# Substitutions in a nanobody modelled against a BrnT family toxin

The target was a bacterial toxin of the BrnT family, and the binder was a nanobody, a single antibody domain with three recognition loops, CDR1 to CDR3. The site on the toxin combined a partly hydrophobic strand surface, a helix bearing charged and aromatic side chains, and neighbouring loops. All structures and changes in binding were computed predictions, and none was confirmed by measurement.

Target sequence: MAESVFFDEYAVQFYDEEHSSEEDRFIMLGMSNLSRMLIVCHCERAEGQLIRIISARKATKKESRFYPYGAL

Starting nanobody: QVQLQESGGGLVQAGGSLRLSCAASGRISSIFAMGWYRQAPGKERELVATILSNGITKYADSVRGRFTIARDNAKNTVYLQMNSLNPEDTAVYYCNAASLSIDEDDAIDYWGQGTQVTVSS

In silico complex, binder last:
Amino acid sequence: MAESVFFDEYAVQFYDEEHSSEEDRFIMLGMSNLSRMLIVCHCERAEGQLIRIISARKATKKESRFYPYGAL
Amino acid sequence: QVQLQESGGGLVQAGGSLRLSCAASGRISSIFAMGWYRQAPGKERELVATILSNGITKYADSVRGRFTIARDNAKNTVYLQMNSLNPEDTAVYYCNAASLSIDEDDAIDYWGQGTQVTVSS
Repeated sequence: MAESVFFDEYAVQFYDEEHSSEEDRFIMLGMSNLSRMLIVCHCERAEGQLIRIISARKATKKESRFYPYGAL
Repeated sequence: QVQLQESGGGLVQAGGSLRLSCAASGRISSIFAMGWYRQAPGKERELVATILSNGITKYADSVRGRFTIARDNAKNTVYLQMNSLNPEDTAVYYCNAASLSIDEDDAIDYWGQGTQVTVSS
């Protein structure tokens, strides 16, 4: 499930400036509890206390190379 | 578009040190990783080191303990400190940046033009 990537201690997150207007949006590369590498877009409210998942998709092989414990 | 400008290459004797720099400019807000690759004549381009926007680093086994990658986020610049150089490190070194956007199906790689590093015996 996409929600489980938020428990991946090795996930990489960065700010999505292009899509941040009224809410801060972030993109995360991380591993799900089903051992699937995902790209998850989410927003945070209350300084990170509330997280809402906007979308999720499988990461490509090219994208997965930047996960800390993946192959290049 | 992201543009990468490398500097710091050159000729050095074995056992010596060099520091490479790569400055990123242009549409840099979506860059999540930067790093260095190298290619010796007749060989495939290989990873040397990467650094993620959160500071996590990754090194090729052949350079671990000798090379250090660092990033100055304020300048959008990465550095590669290369110590204890040997002739096997001779190659063209390429800066790489990777961007990620939910509007794209895949990450986009950007490459510098390369800087020659030559280690003489």

Residues are numbered sequentially along each chain, without an antibody numbering scheme. At the start, the binder's Phe32, Ala33, Leu52 and Ala98 gathered around the target's helical Phe66, while its Leu100 lay against the target's Phe14, Ile27 and Ile39. Each variant was made from the best design so far, called the working design, and compared with it.

## A98L and S101N

Checked in silico, A98L with S101N looked like a downgrade. The binder's Ala98 had rested on target Phe66, while its Ser101 only grazed target Glu18, His19, Ile27 and Arg57. Both replacements added bulk to CDR3, but the variant could not be placed reliably on the toxin, so no contacts explained the loss.

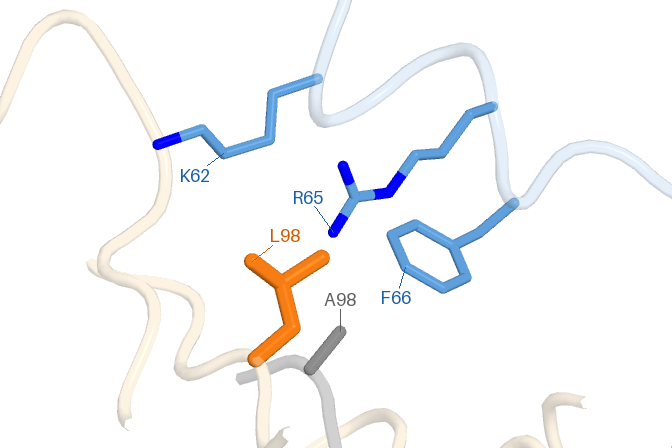
A98L beside target Lys62, Arg65 and Phe66, with the old side chain gray, the new one orange and target residues blue. Here and below, any dashes link polar atoms that lie close in one sampled model; some don't hold up in repeat predictions, and the text doesn't count them.

## F32M, I102Y, D103Y and D106N

In terms of predicted binding, F32M, I102Y, D103Y and D106N made the nanobody inferior to the working design. The binder's Phe32 had lain against target Phe14 and Phe66, and its Ile102 against target His19 and Cys41. Its Asp103 and Asp106 had hydrogen-bonded to target His19 and Thr60, respectively, though each sat near a target glutamate. Removing those like charges might have helped, but no dependable complex emerged, and the effects could not be separated.

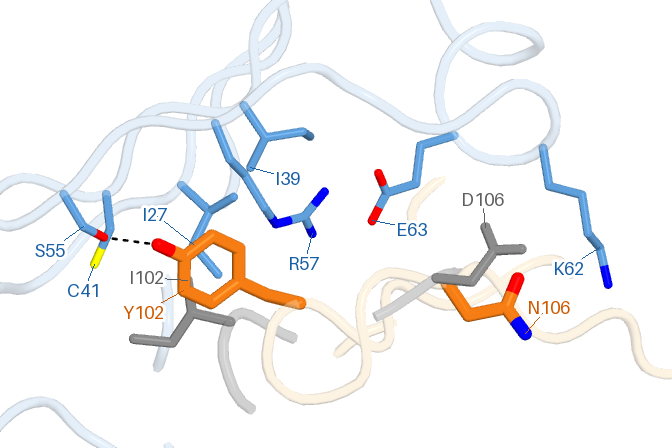
I102Y and D106N with target Ile27, Ile39, Cys41, Ser55, Arg57, Lys62 and Glu63.

## I102V and D106Y

For binding to the target, I102V with D106Y was predicted to be harmful. Valine shortened the binder side chain that had reached target His19 and Cys41, and tyrosine put a large ring where an aspartate had bonded to target Thr60. The binding geometry became uncertain, leaving either substitution a possible cause.

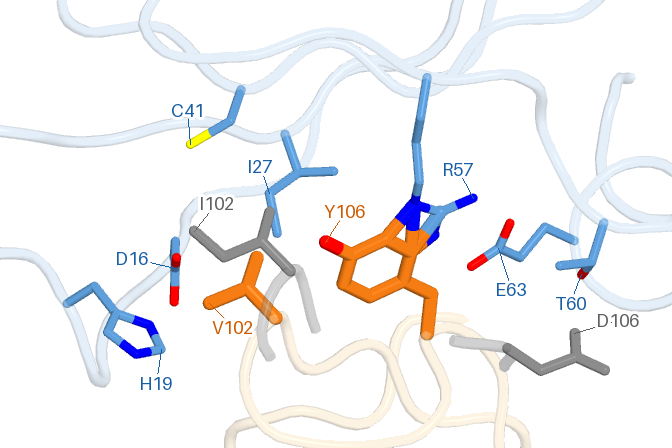
D106Y and I102V with target Asp16, His19, Ile27, Cys41, Arg57, Thr60 and Glu63.

## F32R and N54G

F32R with N54G was evaluated for its effect on binding, and the prediction was favorable. In CDR1, the binder's Arg32 kept the old ring's contacts with target Phe14 and Phe66 and added a hydrogen bond to the backbone of target Tyr15. Arginine can lay its long side chain along aromatic rings while its tip donates hydrogen bonds, which plausibly suited this spot. In CDR2, Gly54 gave up only faint contact with target Ala11 and Val12. Neither substitution was tested alone, and both were carried forward.

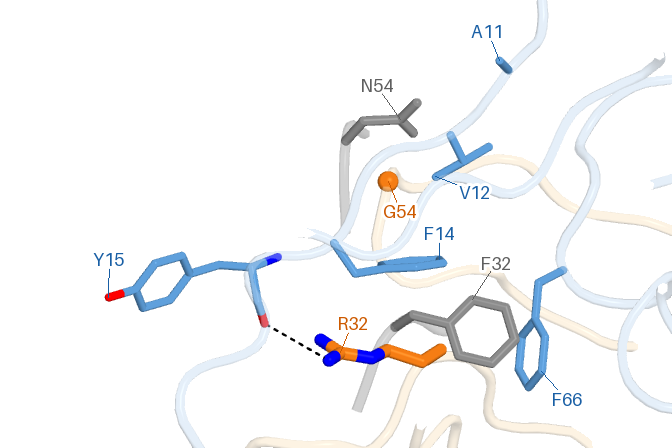
F32R and N54G with target Ala11, Val12, Phe14, Tyr15 and Phe66.

## I102T and A107H

On computational checking, I102T with A107H looked like a severe downgrade. Threonine made the binder's contact with target His19 and Cys41 smaller and more polar. The binder's Ala107 had nestled against target Lys62, Glu63 and Phe66, where histidine may have lacked room. With no trustworthy model of the complex, that remained conjecture.

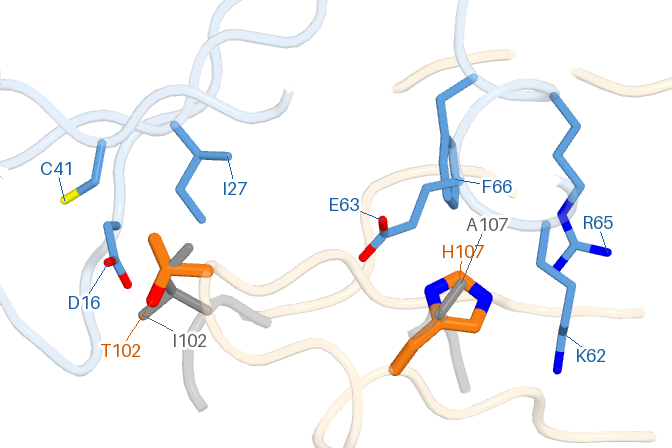
I102T and A107H with target Asp16, Ile27, Cys41, Lys62, Glu63, Arg65 and Phe66.

## A98L and D105E

In terms of modelled binding, A98L with D105E made the nanobody superior to the working design. The binder's Ala98 had reached only target Phe66, whereas Leu98 also covered target Lys62 and Arg65, whose hydrocarbon stems can support a leucine. Glu105, like the aspartate before it, merely skirted the target. Broader coverage of the helix was the likelier explanation, although the binder's Ile56 and Ala107 lost contacts. Both substitutions were kept. A98L had earlier been part of a losing variant, so its value could not be judged apart from its context.

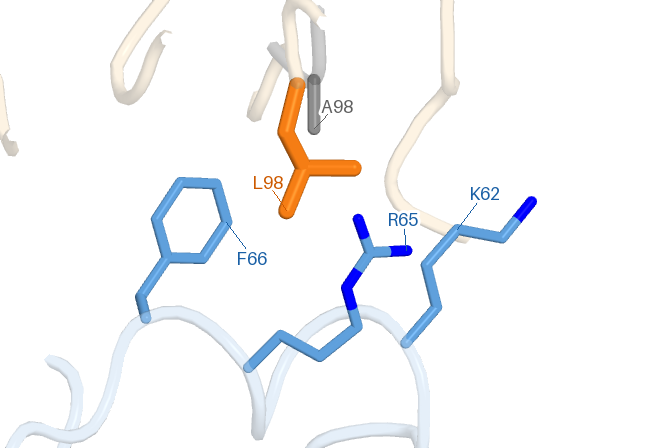
A98L with target Lys62, Arg65 and Phe66.

## K58V and Y59L

For predicted binding, K58V with Y59L was inconsequential. In CDR2, Val58 preserved the lysine's contact with target Pro68 but could not form its hydrogen bond to the backbone of target Tyr67. Leu59 lost a marginal contact with target Leu72. The lysine's bond thus seemed dispensable in this setting, and the working design stayed unchanged.

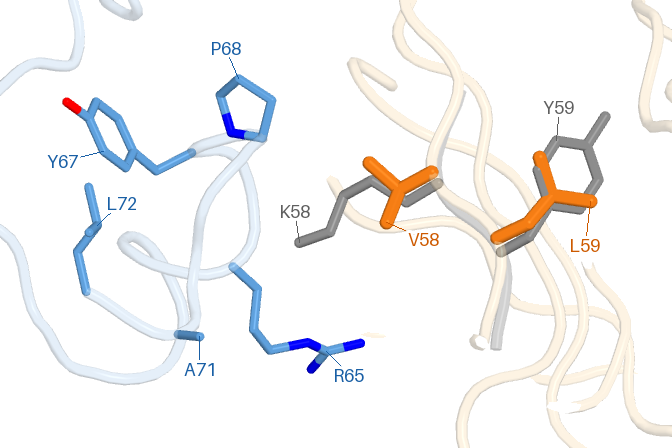
K58V and Y59L with target Arg65, Tyr67, Pro68, Ala71 and Leu72.

## L100Q and D103T

L100Q with D103T was evaluated, and the computed verdict was strongly unfavorable. The binder's Leu100 had sat among target Phe14, Ile39, Glu63 and Phe66, a largely nonpolar setting where an amide could be costly to bury. Threonine replaced the binder aspartate bonded to target His19. The variant had no well-defined position on the toxin, so neither explanation could be checked.

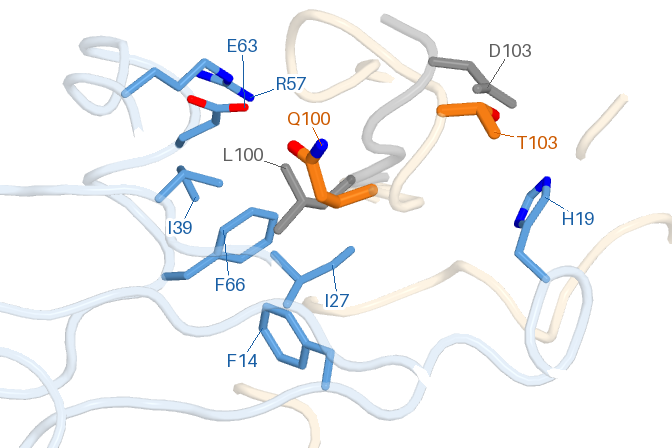
L100Q and D103T with target Phe14, His19, Ile27, Ile39, Arg57, Glu63 and Phe66.

## L100H and D106N

Examined in silico, L100H with D106N looked like a major downgrade. Histidine brought another polar group to the patch around target Phe14 and Phe66, while asparagine neutralized the binder aspartate beside target Thr60 and Glu63. Again the complex was uncertain. The two variants at binder position 100 suggested a need for a nonpolar side chain, though neither isolated it.

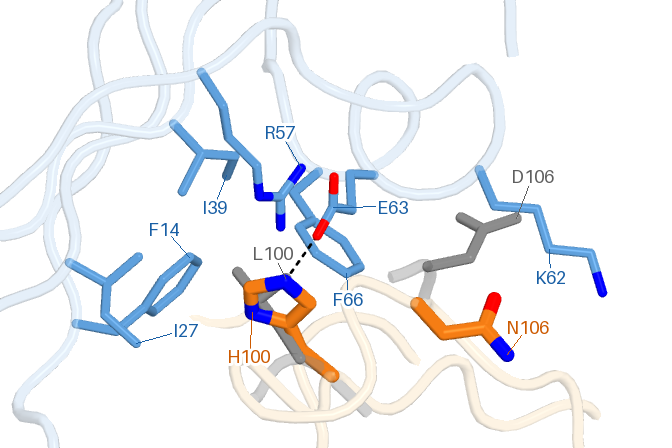
L100H and D106N with target Phe14, Ile27, Ile39, Arg57, Lys62, Glu63 and Phe66.

## N96D and S101N

For expected binding, N96D with S101N put the nanobody ahead of the working design. At the base of CDR3, Asp96 turned a hydrogen bond with target Arg65 into a salt bridge. The binder's Leu47 and Thr50 also engaged that arginine, while its Asp109 lost salt bridges to target Lys62 and Arg65. Asn101 remained peripheral, just reaching target Arg57. A better environment for the target's Arg65 probably contributed, and both substitutions were retained.

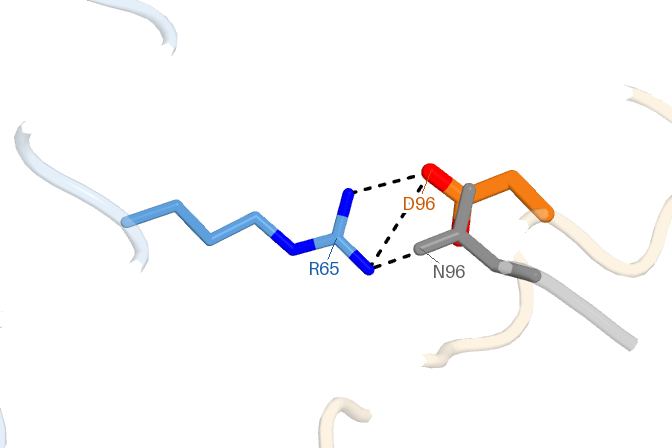
N96D with target Arg65.

## D96N and I102V

For binding to the toxin, D96N with I102V was predicted to be detrimental. Restoring the binder's Asn96 reduced the salt bridge with target Arg65 to a hydrogen bond. The binder's Leu47 and Thr50 let go of that arginine, and its Asp109 regained its salt bridges. Meanwhile, Val102 kept contact with target Ile27 but no longer reached target His19 or Cys41. Both the lost charge and the shorter side chain could have mattered.

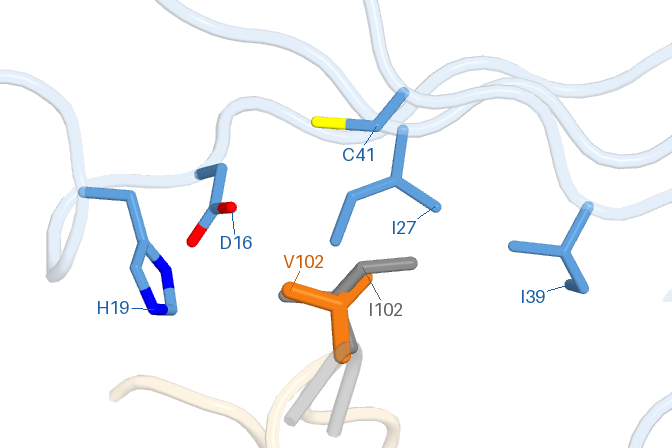
I102V with target Asp16, His19, Ile27, Ile39 and Cys41.

## R27K, G35L, Y59G and A107K

R27K, G35L, Y59G and A107K were assessed together, and the prediction was highly unfavorable. The binder's Arg27 had formed a salt bridge with target Glu18, while its Gly35 and Tyr59 scarcely met the target. Lysine at binder position 107 might have crowded the helix or been repelled by target Lys62. Replacing a glycine and introducing another could also have disturbed the nanobody's fold. No credible complex was obtained to distinguish these possibilities.

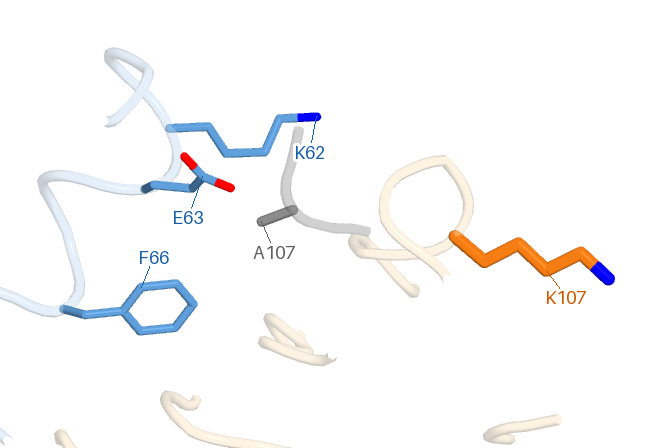
A107K with target Lys62, Glu63 and Phe66, the variant laid onto the earlier design's pose.

## M34N, L52I, G54N and I102F

Checked computationally, M34N, L52I, G54N and I102F looked like an upgrade. The binder's Ile102 had touched target His19, Ile27 and Cys41. Phe102 instead lay against target Asp16, Arg25, Phe26, Cys41, His42 and Ile54, and made a backbone hydrogen bond to Asp16. Its broad ring appeared to fit this part of the sheet, although an earlier variant containing tyrosine here had lost ground.

The binder's Ile52 added target Phe14 to its contacts with Phe66 and Pro68, while its Asn34 and restored Asn54 stayed marginal. Nearby, the binder's Asp103 gained a hydrogen bond to target Ser55, and its Leu100 drew away from target Phe14 and Glu63. Phe102 showed the most extensive change, but the predicted gain belonged to the whole set, which was carried forward.

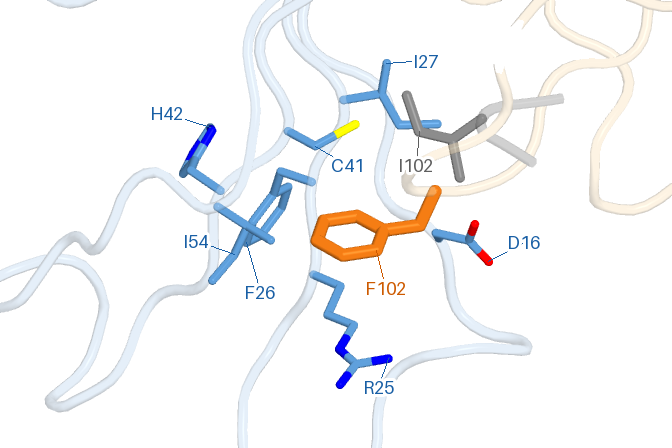
I102F with target Asp16, Arg25, Phe26, Ile27, Cys41, His42 and Ile54.

## G35E, N54L, N101M and E105D

In terms of predicted binding, G35E, N54L, N101M and E105D left the nanobody far inferior to the working design. The binder's Glu35 gained a salt bridge with target Arg65, its Leu54 settled against target Val12, and its Asp105 preserved a backbone bond to target Arg57. However, Met101 loosened the contact with target His19, and the binder's Leu47 and Thr50 lost hold of target Arg65. A second acid near that arginine may have upset the existing arrangement, though the contacts did not fully explain so large a loss.

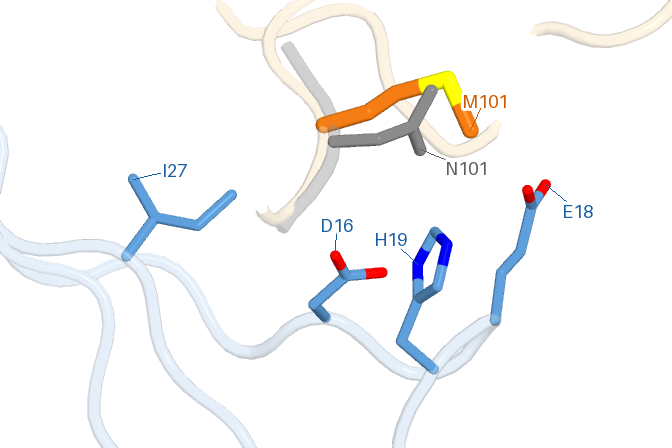
N101M with target Asp16, Glu18, His19 and Ile27.

## S29N and I108V

For modelled binding, S29N with I108V made no appreciable difference. In CDR1, Asn29 lost the serine's hydrogen bond to target Glu18, and neither residue at binder position 108 held a lasting contact. That bond was apparently worth little, perhaps because water could replace it. The substitutions were not adopted.

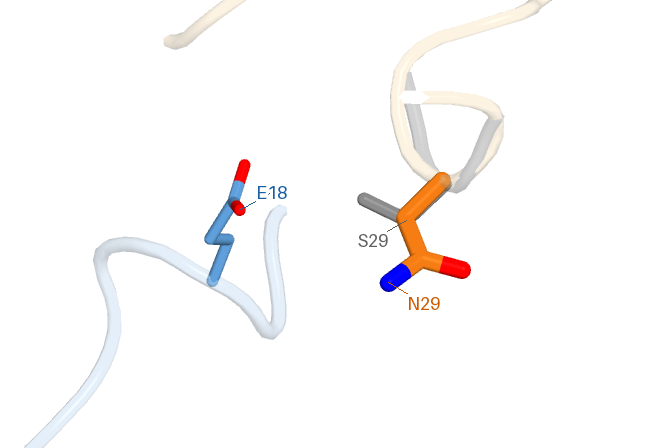
S29N with target Glu18.

## R32H and K58R

R32H with K58R was evaluated, and the computed call was strongly unfavorable. The binder's His32 still touched target Phe14 and Phe66 but lost the bond to the backbone of target Tyr15. Its Arg58 kept the lysine's bonds to the backbone of target Tyr67 and Gly70 and added others at Arg65 and Ala71. Elsewhere, the binder's Ile52 parted from target Phe14 and Pro68. The added hydrogen bonds evidently did not compensate, and the missing Tyr15 bond was one plausible cause.

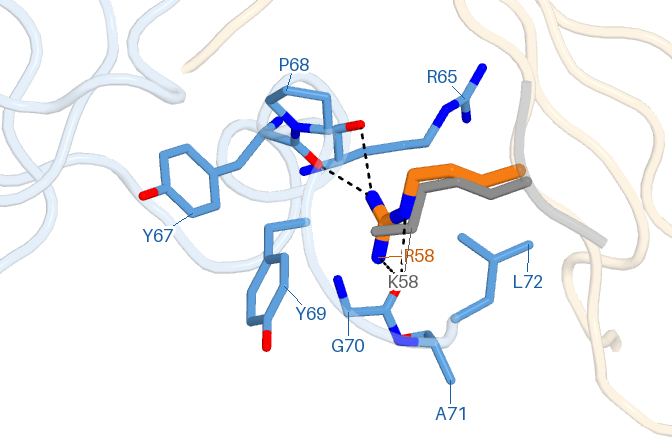
K58R with target Arg65, Tyr67, Pro68, Tyr69, Gly70, Ala71 and Leu72.

## A33I, D96S, L100F and N101Y

Tested in silico, A33I, D96S, L100F and N101Y looked like a steep downgrade. Serine removed the binder charge paired with target Arg65. The other substitutions enlarged binder side chains already touching the target: Ala33 at Phe66, Leu100 at Ile27 and Phe66, and Asn101 at His19. Crowding and the lost charge were both possible causes, but the modelled complex was too uncertain to tell.

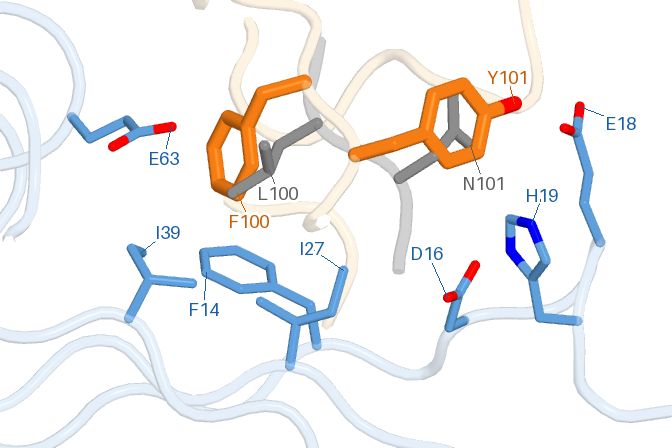
L100F and N101Y with target Phe14, Asp16, Glu18, His19, Ile27, Ile39 and Glu63.

## S53Y and L100W

In terms of expected binding, S53Y with L100W left the nanobody well below the working design. The binder's Tyr53 reached target Val12 and Phe14, where serine had hardly made contact. Its Trp100 spread over target Phe14, Ile39, Glu63 and Phe66 but left Ile27. CDR1 seemed to pay for this bulk: its Arg32 lost contact with target Phe14, and its Arg27 and Ser29 lost their bonds to target Glu18. The binder's Asp103 also came near that like-charged glutamate.

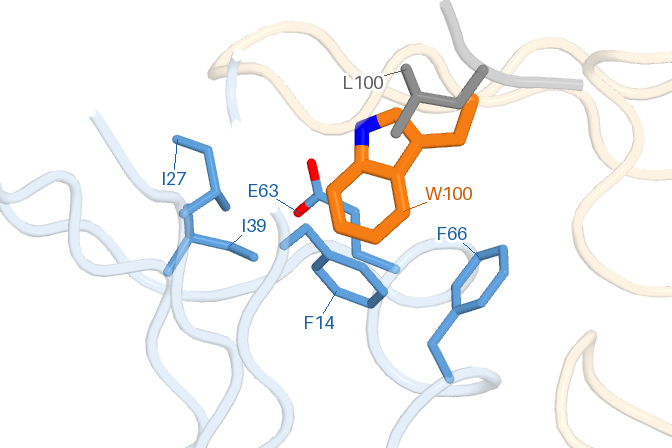
L100W with target Phe14, Ile27, Ile39, Glu63 and Phe66, the old binder laid onto the new pose.

## R32L and K58S

For binding to the target, R32L with K58S was predicted to be very harmful. Leucine lacked the polar tip with which the binder's Arg32 had bonded to target Tyr15, and serine lacked the reach of its Lys58 toward target Tyr67 through Leu72. No reliable complex was found. Since an earlier variant had tolerated losing Lys58, suspicion fell more on the loss of Arg32, without proof.

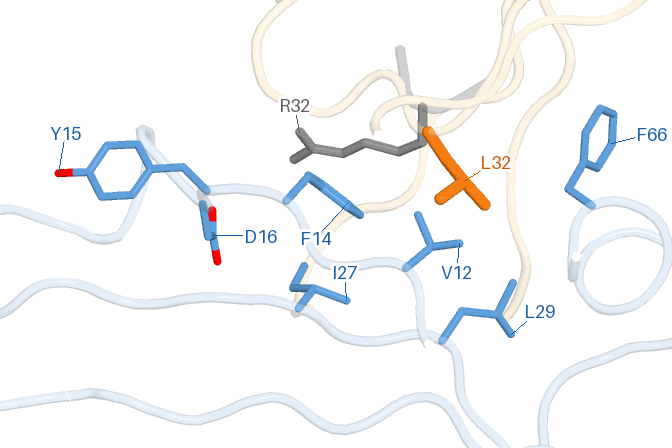
R32L with target Val12, Phe14, Tyr15, Asp16, Ile27, Leu29 and Phe66.

## The resulting design

The best design overall was the one formed by M34N, L52I, G54N and I102F. Relative to the start, it carried F32R, M34N, L52I, N96D, A98L, S101N, I102F and D105E. Its interface was modelled with confidence, and it was predicted to bind far better than the starting nanobody.

Final nanobody: QVQLQESGGGLVQAGGSLRLSCAASGRISSIRANGWYRQAPGKERELVATIISNGITKYADSVRGRFTIARDNAKNTVYLQMNSLNPEDTAVYYCDALSLNFDEEDAIDYWGQGTQVTVSS

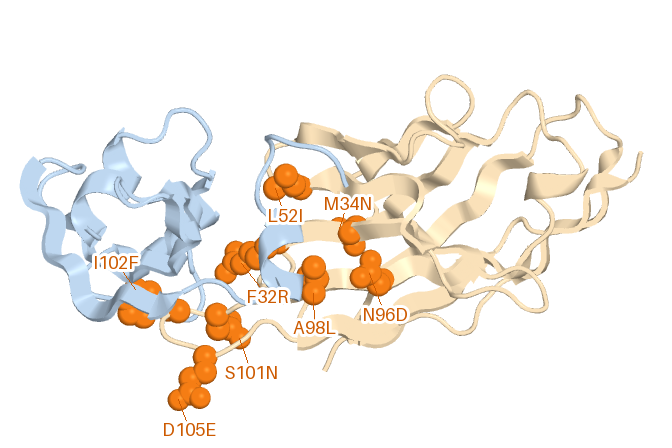
The whole final complex, with the target pale blue, the binder pale orange and side chains that differ from the start as orange spheres.

## What the target asked of a binder

The predictions favored enclosing the target's Phe66 with small or aliphatic binder residues: Ala33, Ile52, Leu98, Leu100 and Ala107. Beside it, target Arg65 was best served by an acid at binder position 96, supported by the binder's Tyr37, Leu47 and Thr50. On the strands, they favored phenylalanine at binder position 102, near target Cys41 and Ile54, and arginine at 32, able both to lie along target Phe14 and to bond to the backbone of Tyr15. The binder's Asp103 and Asp106 supplied hydrogen bonds to target Ser55 and Thr60, and every variant that replaced either fared worse.

The predictions disfavored polar or aromatic replacements for the binder's Leu100, larger residues at 107, smaller ones at 102, and loss of Arg32 or Asp96. Because substitutions always came in groups, these preferences remained inferences. Binder positions 29, 58, 59 and 108 tolerated some change, while extra contacts did not improve predicted binding in variants that also lost established ones around target Phe14 or Arg65.